User: This site poses a mixed chemical problem. The target offers an exposed strand with greasy side chains along it, but acidic residues sit close by on one flank and a lysine on another. A binder has to bury oil, answer charge and pair with the strand's backbone all at once. The target is a formyl transferase N-terminal domain-containing protein from Bacteroidota, and the binder is a 94-residue minibinder.
Target sequence: MLKKTVIFLGSKPIGYECFAYLVAQREQLNIEVVGLLTQARKEFGNGHDLAALAADNGIPVFASLEQMPDCDVIYSVQYHEILKAQHIAKAQQVAVNLHMAPLPEYRGSNQFTFAILEEKKEFGTTIHTMLPGVDNGDIVFQKRFPIPEDCWVDDLYQLTFKASLNLFKQTLSHVITGNYKTVAQDLLVNKYGTSMHYRKEMKALKVIDLTWDKEKIQRYVRATSMPGFEPPYCFIDGERVYFTRQNPAG
Starting binder sequence: ERDRELKQLRILAKMFSKDEGFKELVQPLRIMIEQYEERYKRAEDNGNKAAREKRREALRLIIIKLLSLYLNSDKNGIIIVTPEERARMQKRAQ

Folding the sequences together gives this model.
């Protein structure tokens, strides 16, 4: 069986867990991981360092997209840069991305927040082919699941994380071997809708307006209260106050 | 503006008037607004800046408490904290 070469692009906890699985499966899947690109960031906890894992396994870490050699597969999971046509062209077989949202509904960023704000009943996670642009390629694999009642953004993140890691593990061999069919996003837009959202939109969403109905205030607080980030807030007599989640330990 | 504090109390009264579980608090809030207006006028009339600022701080804390009760009247607790309280909570979480 012909050995396949893979370059992995990733960051954040999901990128680490997917990369760790890819590395662990090298022999069983007959692959060679020929490169990693990642973003140096504050640790989300010990053991989420993709570059350290790569070093421990003799995998080169590239400083830029321009350093990538030709390979069979590019697999991207939460990588921070948008690949251009010349980067995607390095993948002789396929370049895919794992996007922690259903497509075509949620392209871009803040997908968990907008799903809660828009009162969606269903969410998901998607592996799609890469094209120049954001989350616009054909769907390769997808898993959809219900959004719980009164869902908080961190709960939705955790559900989607679990679904994404499971989907990555279950489908990795199919992606490597080319054993899949694709669905163009355009064919699904009439059924599911589509949107594009950007990181910069979050700042305004955290400003809570006390003239809103109770349900709207509660929904915006649930949608924007991600641990580790500034909570939603309002001003009372010129002083800022924050809305935070009471810990579920009660 | 001297009416800034009253604006927030009026917002609460409007929120409570729309909520079946809280509409009985509308009348107490109106009385509170009237009492606050009277006390504020006396402090302003006497030029007592310190007394005015203490009442503004007390009113802010009352608004925070009432808003917290309202937003937690059903499922899934939301807590409302000052920047000082948030900093203390972050210290404990680490």
């Amino acid at each position: 069986m012909l050995k396949k070469t893979v370059i992995f692009l990733g960051s954040k906890p999901i990128g680490y867990e997917c990369f760790a699985y890819l590395v662990a499966q090298r022999e069983q899947l007959n692959i060679e991981v020929v490169g990693l690109l990642t973003q140096a960031r504050k640790e989300f906890g010990n053991g989420h360092d993709l570059a350290a894992l790569a070093a421990d396994n003799g995998i080169p870490v590239f400083a830029s997209l321009e350093q990538m050699p030709d390979c069979d597969v590019i697999y991207s999971v939460q990588y921070h840069e948008i690949l251009k046509a010349q980067h995607i062209a390095k993948a002789q077989q396929v370049a895919v991305n794992l996007h922690m949202a259903p497509l075509p509904e949620y392209r871009g960023s803040n997908q968990f927040t907008f799903a809660i704000l828009e009162e969606k009943k269903e969410f998901g996670t998607t592996i799609h082919t890469m094209l120049p642009g954001v989350d616009n390629g054909d769907i390769v694999f997808q898993k959809r699941f219900p959004i719980p009642e009164d869902c908080w953004v961190d709960d939705l993140y955790q559900l989607t994380f679990k679904a994404s890691l499971n989907l990555f593990k279950q489908t990795l061999s199919h992606v490597i071997t080319g054993n899949y069919k694709t669905v163009a996003q355009d064919l699904l837009v009439n059924k599911y809708g589509t949107s594009m959202h950007y990181r910069k939109e979050m700042k305004a969403l955290k400003v809570i307006d006390l003239t809103w109905d109770k349900e709207k205030i509660q929904r915006y607080v649930r949608a924007t209260s991600m641990p580790g980030f500034e909570p939603p807030y309002c001003f009372i007599d010129g002083e800022r106050v924050y809305f935070t989640r009471q810990n579920p330990a009660g | 503006e001297r009416d800034r504090e009253l604006k927030q109390l009026r917002i609460l009264a409007k929120m409570f008037s729309k909520d079946e579980g809280f509409k009985e608090l509308v009348q107490p809030l109106r009385i509170m607004i009237e009492q606050y207006e009277e006390r504020y006028k006396r402090a302003e009339d006497n030029g007592n800046k310190a007394a005015r600022e203490k009442r503004r701080e007390a009113l802010r804390l009352i608004i925070i408490k009432l808003l917290s009760l309202y937003l937690n009247s059903d499922k899934n607790g939301i807590i409302i904290v000052t920047p000082e309280e948030r900093a203390r909570m972050q210290k404990r979480a680490q």
How far can the answers be trusted?

Model: They are predictions only. Structures and outcomes alike are computed, resting on how a model judges each interface, and nothing here is measured. In the starting model, the binder's strand 1 pairs with the target strand around Tyr242 and Thr244, helices 1 and 3 cover Leu210, Ile236, Val241 and Phe243, and helix 4 lies near Pro231 and Tyr242.

User: Start with helix 4. The binder's Arg86 rests against the target's Pro231 and Tyr242. Does Arg86→Phe raise, lower or preserve binding?

Model: It is predicted to raise it, so this design becomes the reference. Phe86 keeps both contacts and adds Thr244. A likely reason is that an aromatic ring suits a proline and a tyrosine better than a charged chain does.

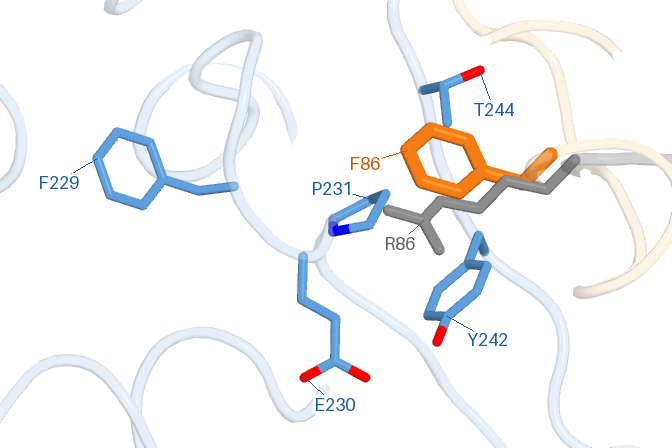
Arg86→Phe beside the target's Pro231, Tyr242 and Thr244, with the old side chain in gray, the new one in orange and the target's residues in blue. Here and below, any dashes link polar atoms that lie close in one sampled model; the text follows the consensus of the predictions, so the two can differ.

User: Next, Glu5→Met + Arg60→Leu + Tyr70→His. Glu5, in helix 1, sits near the target's Asp237, like charge against like. Arg60, in helix 3, bridges to Asp237 and also touches Ile236 and Glu239. Tyr70, at the far end of helix 3, lies on Lys214. True or false: this would cost the binder some of its binding?

Model: False; binding is predicted to hold about level, and the reference stays. Met5 still touches Asp237, Leu60 keeps Ile236 and Glu239 but gives up the salt bridge, and His70 stays on Lys214. The binder's Arg56 picks up a salt bridge with Glu239, which may help offset the lost one. Gains and losses could be cancelling among the three substitutions, and this design can't separate them.

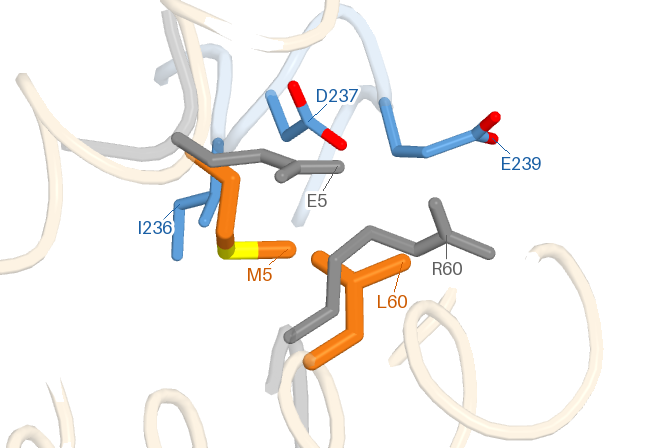
Arg60→Leu and Glu5→Met near the target's Ile236, Asp237 and Glu239.

User: Now Glu1→His + Leu71→Asp + Asp74→Gln. Glu1, in the leading loop, has no steady contact. Leu71, in helix 3, packs against Ile217 and Phe243, and its backbone hydrogen-bonds to Gln218. Asp74, in the loop before strand 1, also hydrogen-bonds to Gln218. What happens to binding?

Model: It likely goes down, and by a large margin in the model, so the reference stays. His1 still touches nothing steadily, Asp71 loses every contact Leu71 had, and Gln74 bonds to Lys214 instead of Gln218. The likeliest problem is a charged side chain placed where a greasy one had met Ile217 and Phe243, though the substitutions came together.

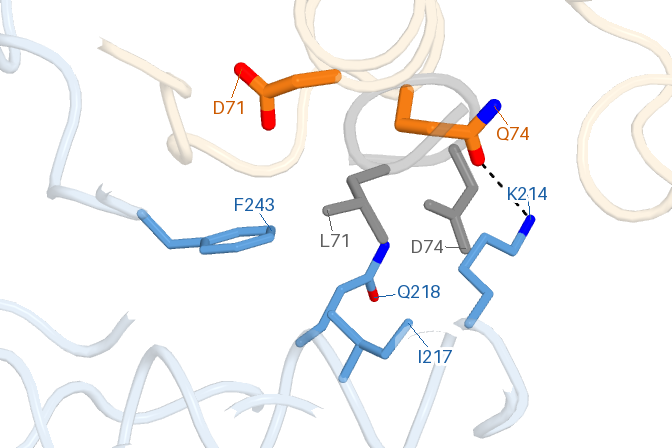
Leu71→Asp and Asp74→Gln near the target's Lys214, Ile217, Gln218 and Phe243.

User: Take Glu5→Met + Arg60→Leu again, this time with Pro83→Ala. Pro83, at the start of helix 4, packs on the target's Arg240 and Tyr242. Predict the consequence for target engagement.

Model: Probably stronger engagement, and this design becomes the new reference. Met5 stays on Asp237 and Leu60 on Ile236 and Glu239. Ala83 keeps Tyr242 and forms a backbone-to-backbone hydrogen bond with Arg240. The binder's Arg4 now bridges to Asp237, and Arg56 to Glu239. Removing Glu5's negative charge from beside Asp237 may contribute, but the trio isn't separated, so no single substitution earns the credit.

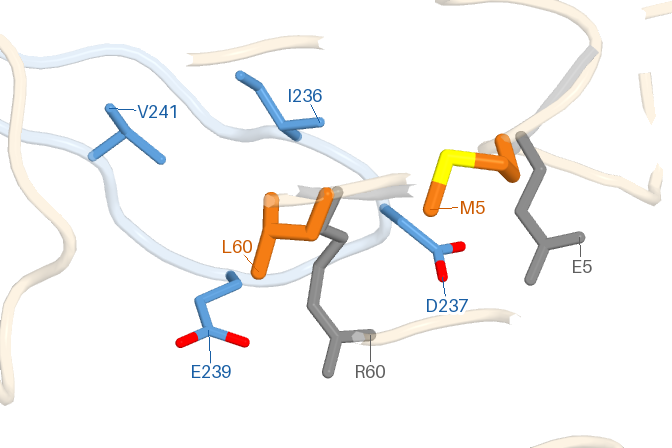
Arg60→Leu and Glu5→Met near the target's Ile236, Asp237, Glu239 and Val241.

User: From that reference, try Gln8→Asp + Ile11→Phe + Val81→Leu. Gln8 and Ile11 are in helix 1, on Ile236 and on Leu210 with Thr211. Val81, in strand 1, pairs backbone to backbone with Tyr242. Tell me plainly whether this helps or harms binding.

Model: It harms it, by prediction, and the reference stays. Asp8 keeps Ile236 and its side chain bonds to the backbone of Asp237. Phe11 keeps Thr211 but loses Leu210, while Leu81 keeps its pairing. One plausible cost is another negative charge close to Asp237, though the three changes can't be told apart.

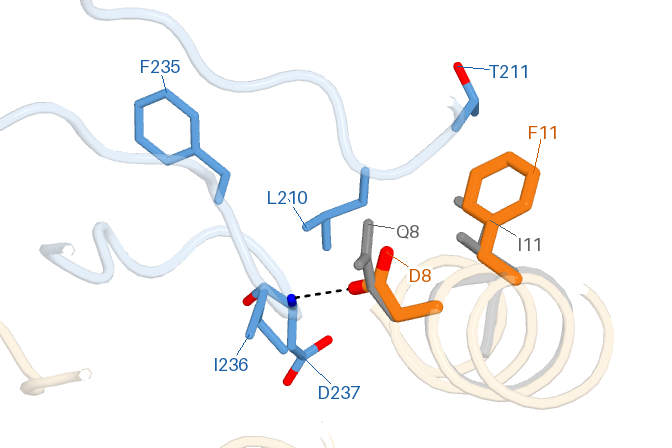
Gln8→Asp and Ile11→Phe near the target's Leu210, Thr211, Phe235, Ile236 and Asp237.

User: Consider Gln8→Arg + Leu60→Asn + Ile78→Asn. Gln8 touches Ile236, and Leu60 touches Ile236 and Glu239. Ile78, in strand 1, packs into Trp152, Gln218, Val221 and Phe243. Does the set raise, lower or preserve binding?

Model: It is predicted to lower it; the reference is unchanged. Arg8 bonds to the backbone of Phe235, and Asn60 swaps its packing for a hydrogen bond to Asp237. Asn78 keeps only Trp152 of its old neighbors, though its backbone now pairs with Gln246. The new hydrogen bonds probably don't repay the greasy contact given up at 60 and 78.

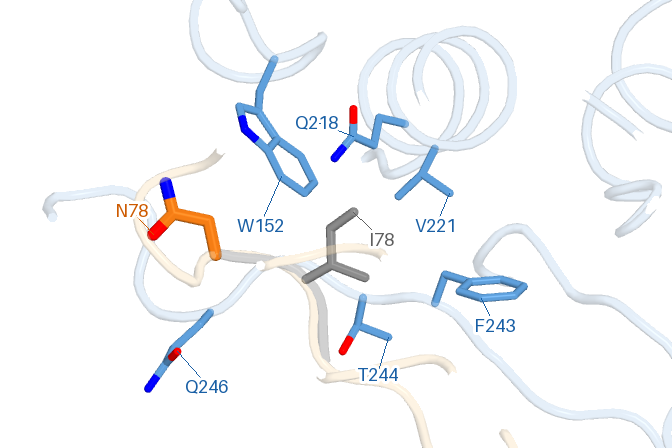
Ile78→Asn near the target's Trp152, Gln218, Val221, Phe243, Thr244 and Gln246.

User: What about Leu71→Tyr + Ile78→Val + Phe86→Leu? Leu71 packs on Ile217 and Phe243 with its backbone bond to Gln218, Ile78 fills the pocket just described, and Phe86 covers Pro231 and Tyr242. True or false: this would cost some binding?

Model: True, binding is predicted to drop, and the reference stays. Tyr71 keeps its old contacts and adds Lys214, and Leu86 keeps both of its own. Val78, however, holds on to Trp152 alone, and the binder's Lys75 loses its salt bridge with Asp150. Valine's smaller side chain may fill the space around Trp152 less well, but the blame can't be assigned firmly.

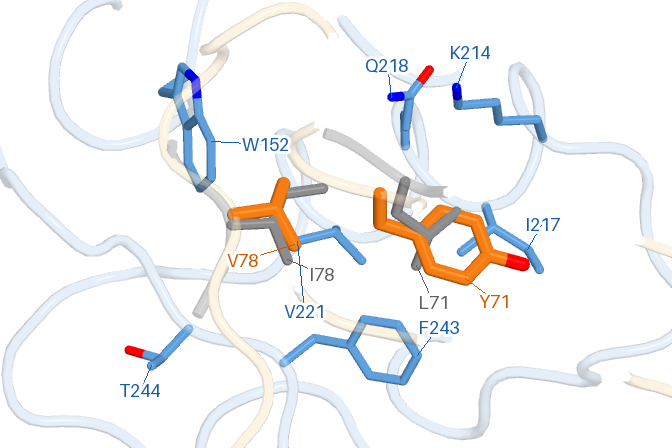
Leu71→Tyr and Ile78→Val near the target's Trp152, Lys214, Ile217, Gln218, Val221, Phe243 and Thr244.

User: Then Ile63→Trp + Asp74→Ile + Phe86→Ile. Ile63, in helix 3, sits on Ile236, Asp74 bonds to Gln218, and Phe86 covers Pro231 and Tyr242. What happens to binding in this variant?

Model: It likely goes down, with a large predicted loss, so the reference holds. Trp63 keeps Ile236 and gains Leu210, but Ile74 touches nothing steadily and Ile86 loses Pro231. Ala83 also loses its backbone bond to Arg240. An oily side chain at 74 can't replace the hydrogen bond to Gln218, which is probably part of the cost.

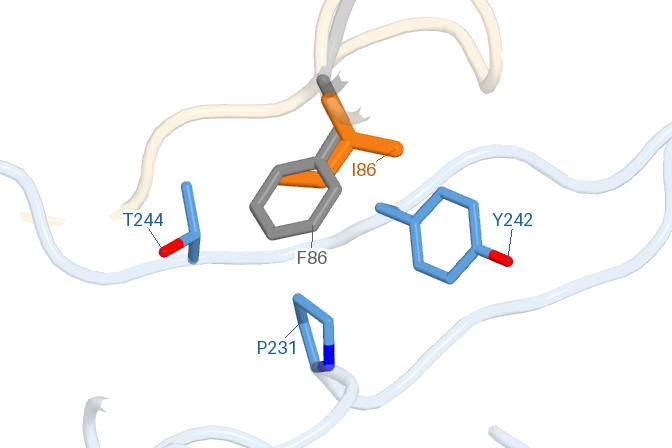
Phe86→Ile near the target's Pro231, Tyr242 and Thr244.

User: Try Arg56→Ile + Tyr70→Met + Ile80→Val. Arg56, in helix 3, makes salt bridges with Asp237 and Glu239. Tyr70 packs on Lys214, and Ile80, in strand 1, on Phe243. Predict the consequence for engagement.

Model: Probably much weaker engagement, with the reference unchanged. Ile56 has only marginal contact with Asp237, Met70 keeps just a backbone hydrogen bond to Lys214, and Val80 stays on Phe243. The likely main cost is losing the positive charge that faced two acids, though Tyr70 changed too.

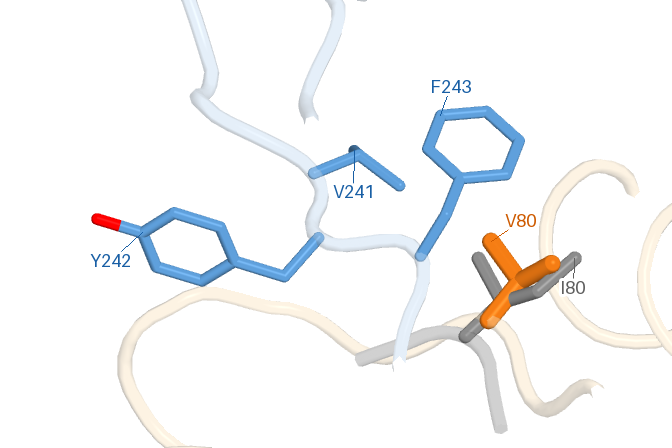
Ile80→Val near the target's Val241, Tyr242 and Phe243.

User: Now a single change, Val81→Thr, at the strand position that pairs with Tyr242. Tell me plainly: help or harm?

Model: Neither, really; the model predicts about the same binding, and the reference stays. Thr81 keeps the backbone pairing with Tyr242. Since that bond is made by the backbone, the model may have little preference between these two similarly sized side chains.

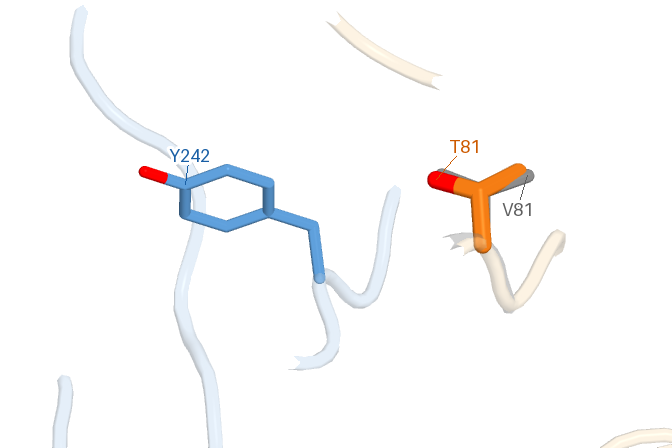
Val81→Thr beside the target's Tyr242.

User: Back to helix 4 with Phe86→Tyr alone. Phe86 rests on Pro231 and Tyr242. Does this raise, lower or preserve binding?

Model: It is predicted to preserve it, so the reference is kept. Tyr86 makes the same two contacts. The ring is retained, which probably matters more here than the added hydroxyl.

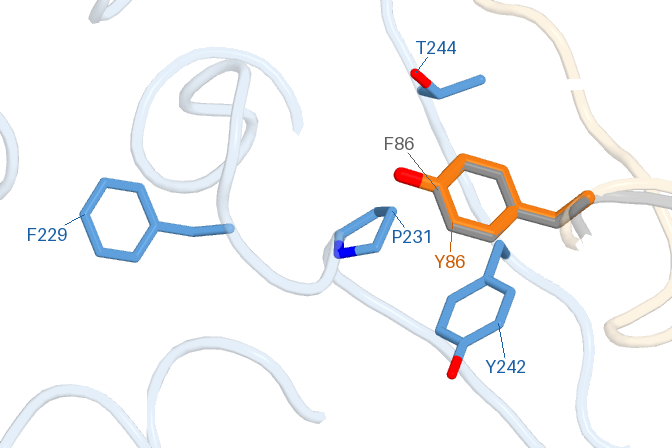
Phe86→Tyr near the target's Phe229, Pro231, Tyr242 and Thr244.

User: Consider Ile11→Asp + Leu60→Glu + Phe86→Glu. Ile11 packs on Leu210 and Thr211, Leu60 on Ile236 and Glu239, Phe86 on Pro231 and Tyr242. True or false: this would cost the binder some binding?

Model: True, a loss is predicted, and the reference stays. Asp11 has no steady contact, and Glu60 grazes Ile236, Glu239 and Val241. Glu86 still touches Pro231 and Tyr242. Arg56 also loses its salt bridge with Glu239. Three acids replacing three greasy side chains, one of them beside Glu239, is a poor match in charge and polarity.

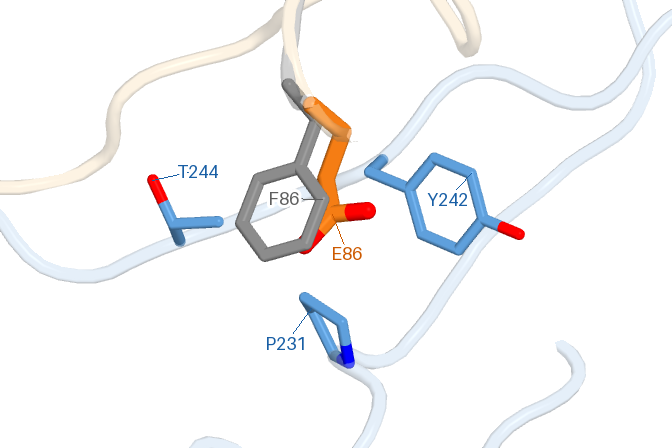
Phe86→Glu near the target's Pro231, Tyr242 and Thr244.

User: What happens with Met5→Phe + Ile64→Thr + Val81→Ile? Met5 touches Asp237, Ile64, in helix 3, packs on Val241, and Val81 pairs with Tyr242.

Model: Binding likely goes down, by a large predicted margin; the reference is unchanged. Phe5 adds Ile236, Thr64 stays on Val241, and Ile81 keeps its pairing and adds Thr244. Elsewhere Ile63 lets go of Ile236. The substituted positions hold their contacts, so these don't explain the size of the drop. A more polar side chain against Val241 is one possible factor.

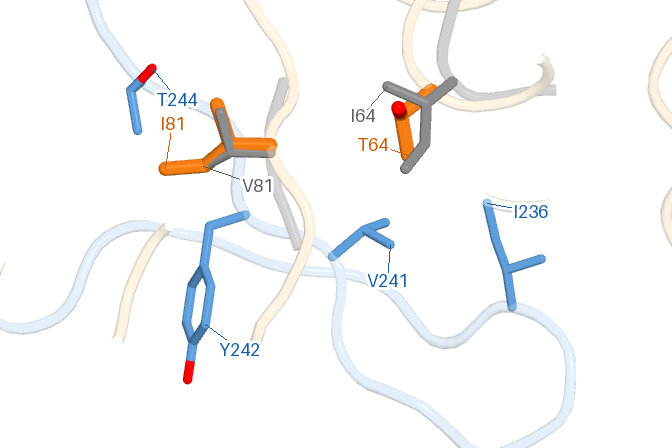
Val81→Ile and Ile64→Thr near the target's Ile236, Val241, Tyr242 and Thr244.

User: Now Tyr70→His by itself. Tyr70 packs on Lys214. Predict the consequence for target engagement.

Model: Probably weaker engagement, so the reference stays. His70 still packs on Lys214, so the contact list doesn't explain the loss. The smaller ring may cover the lysine less fully. This also hints that His70 held back the earlier set containing Met5 and Leu60.

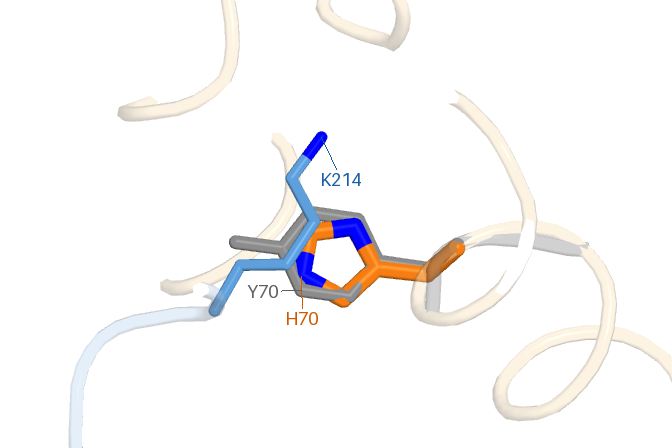
Tyr70→His beside the target's Lys214.

User: Another single change, Ile79→Gln in strand 1. Ile79 pairs backbone to backbone with Thr244 and packs on Thr244 and Gln246. Does it help or harm?

Model: Neither, by prediction; binding stays about level and the reference is kept. Gln79 keeps the pairing, packs on Gln246 and adds a hydrogen bond to Thr244. Its neighbors on the target are polar, so a polar side chain plausibly fits as well as an oily one.

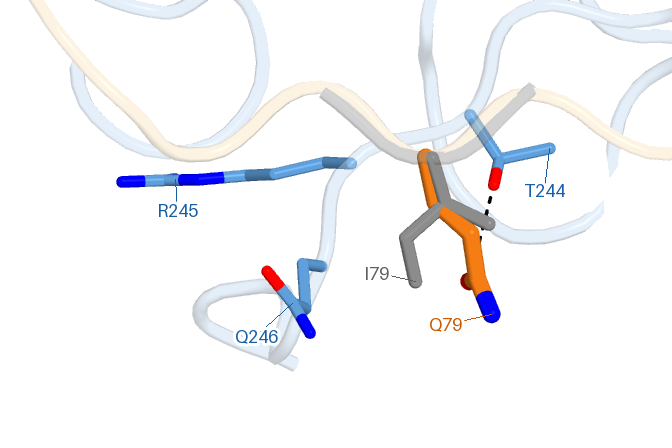
Ile79→Gln near the target's Thr244, Arg245 and Gln246.

User: Asp74→Tyr alone, then. Asp74 hydrogen-bonds to Gln218 from its loop. Does it raise, lower or preserve binding?

Model: It is predicted to lower it, leaving the reference in place. Tyr74 finds no steady partner. Losing the hydrogen bond to Gln218 is the likely reason, and here no other substitution clouds the reading.

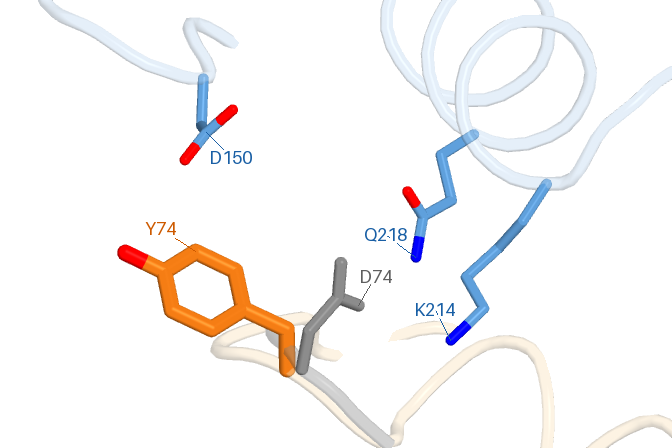
Asp74→Tyr near the target's Asp150, Lys214 and Gln218.

User: Try Met15→Leu + Leu67→Glu + Val81→Ala. Met15, in helix 1, and Leu67, in helix 3, both pack on Leu210, while Val81 pairs with Tyr242. True or false: this would cost some binding?

Model: True, and the predicted loss is large, so the reference stays. Leu15 and Glu67 both lose Leu210, while Ala81 keeps its pairing. The whole binder shifts in the model, and Arg4 loses Asp237. A charge set against greasy Leu210 is the likeliest culprit, though not an isolated one.

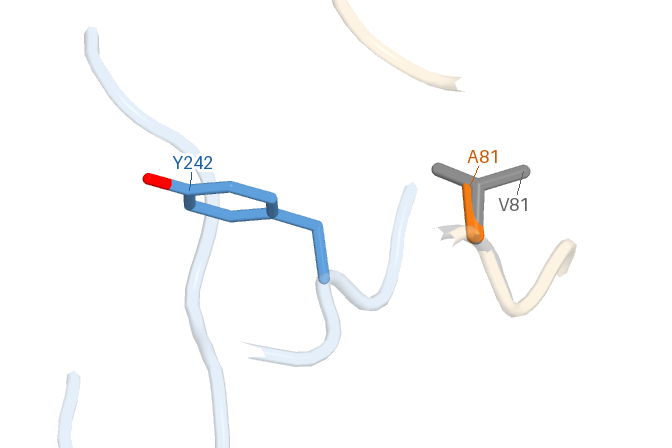
Val81→Ala beside the target's Tyr242.

User: Which design stands as the best overall, then?

Model: The one carrying Glu5→Met, Arg60→Leu, Pro83→Ala and Arg86→Phe, which is predicted to bind better than the starting design.
Best design sequence: ERDRMLKQLRILAKMFSKDEGFKELVQPLRIMIEQYEERYKRAEDNGNKAAREKRREALLLIIIKLLSLYLNSDKNGIIIVTAEEFARMQKRAQ

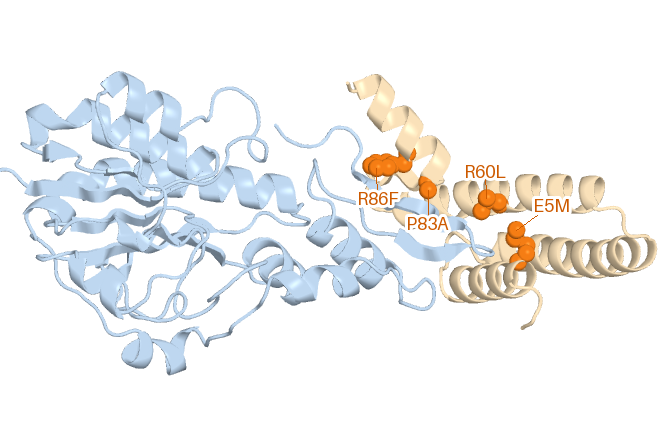
The whole complex, target in pale blue and binder in pale orange, with the side chains that differ from the start as orange spheres.

User: So what does this target want from a binder?

Model: The predictions favor an aromatic side chain at 86, against Pro231 and Tyr242: Phe beats Arg and Tyr matches Phe, while Leu, Ile and Glu appear only in losing sets. They favor Tyr at 70 over Lys214 and Asp at 74 for Gln218, each supported by a single-substitution test.

Other lessons are less certain because substitutions came together. Greasy side chains look right at 11 and 67 near Leu210, at 71 against Ile217 and Phe243, and at 78, where Ile reaches more of the pocket around Trp152 than Val or Asn does. Met5 and Leu60 belong to the best design, as does Ala83, but their shares are unknown. Arg56, facing Asp237 and Glu239, looks worth keeping.

The strand is more forgiving in places. Val or Thr serves at 81, and Ile or Gln at 79, provided the backbone pairing remains. That pairing isn't sufficient, since losing designs keep it too. What the predictions advise against is adding acids near Asp237 and Glu239, putting charge into the greasy patches, and trading buried oily contact for a lone hydrogen bond.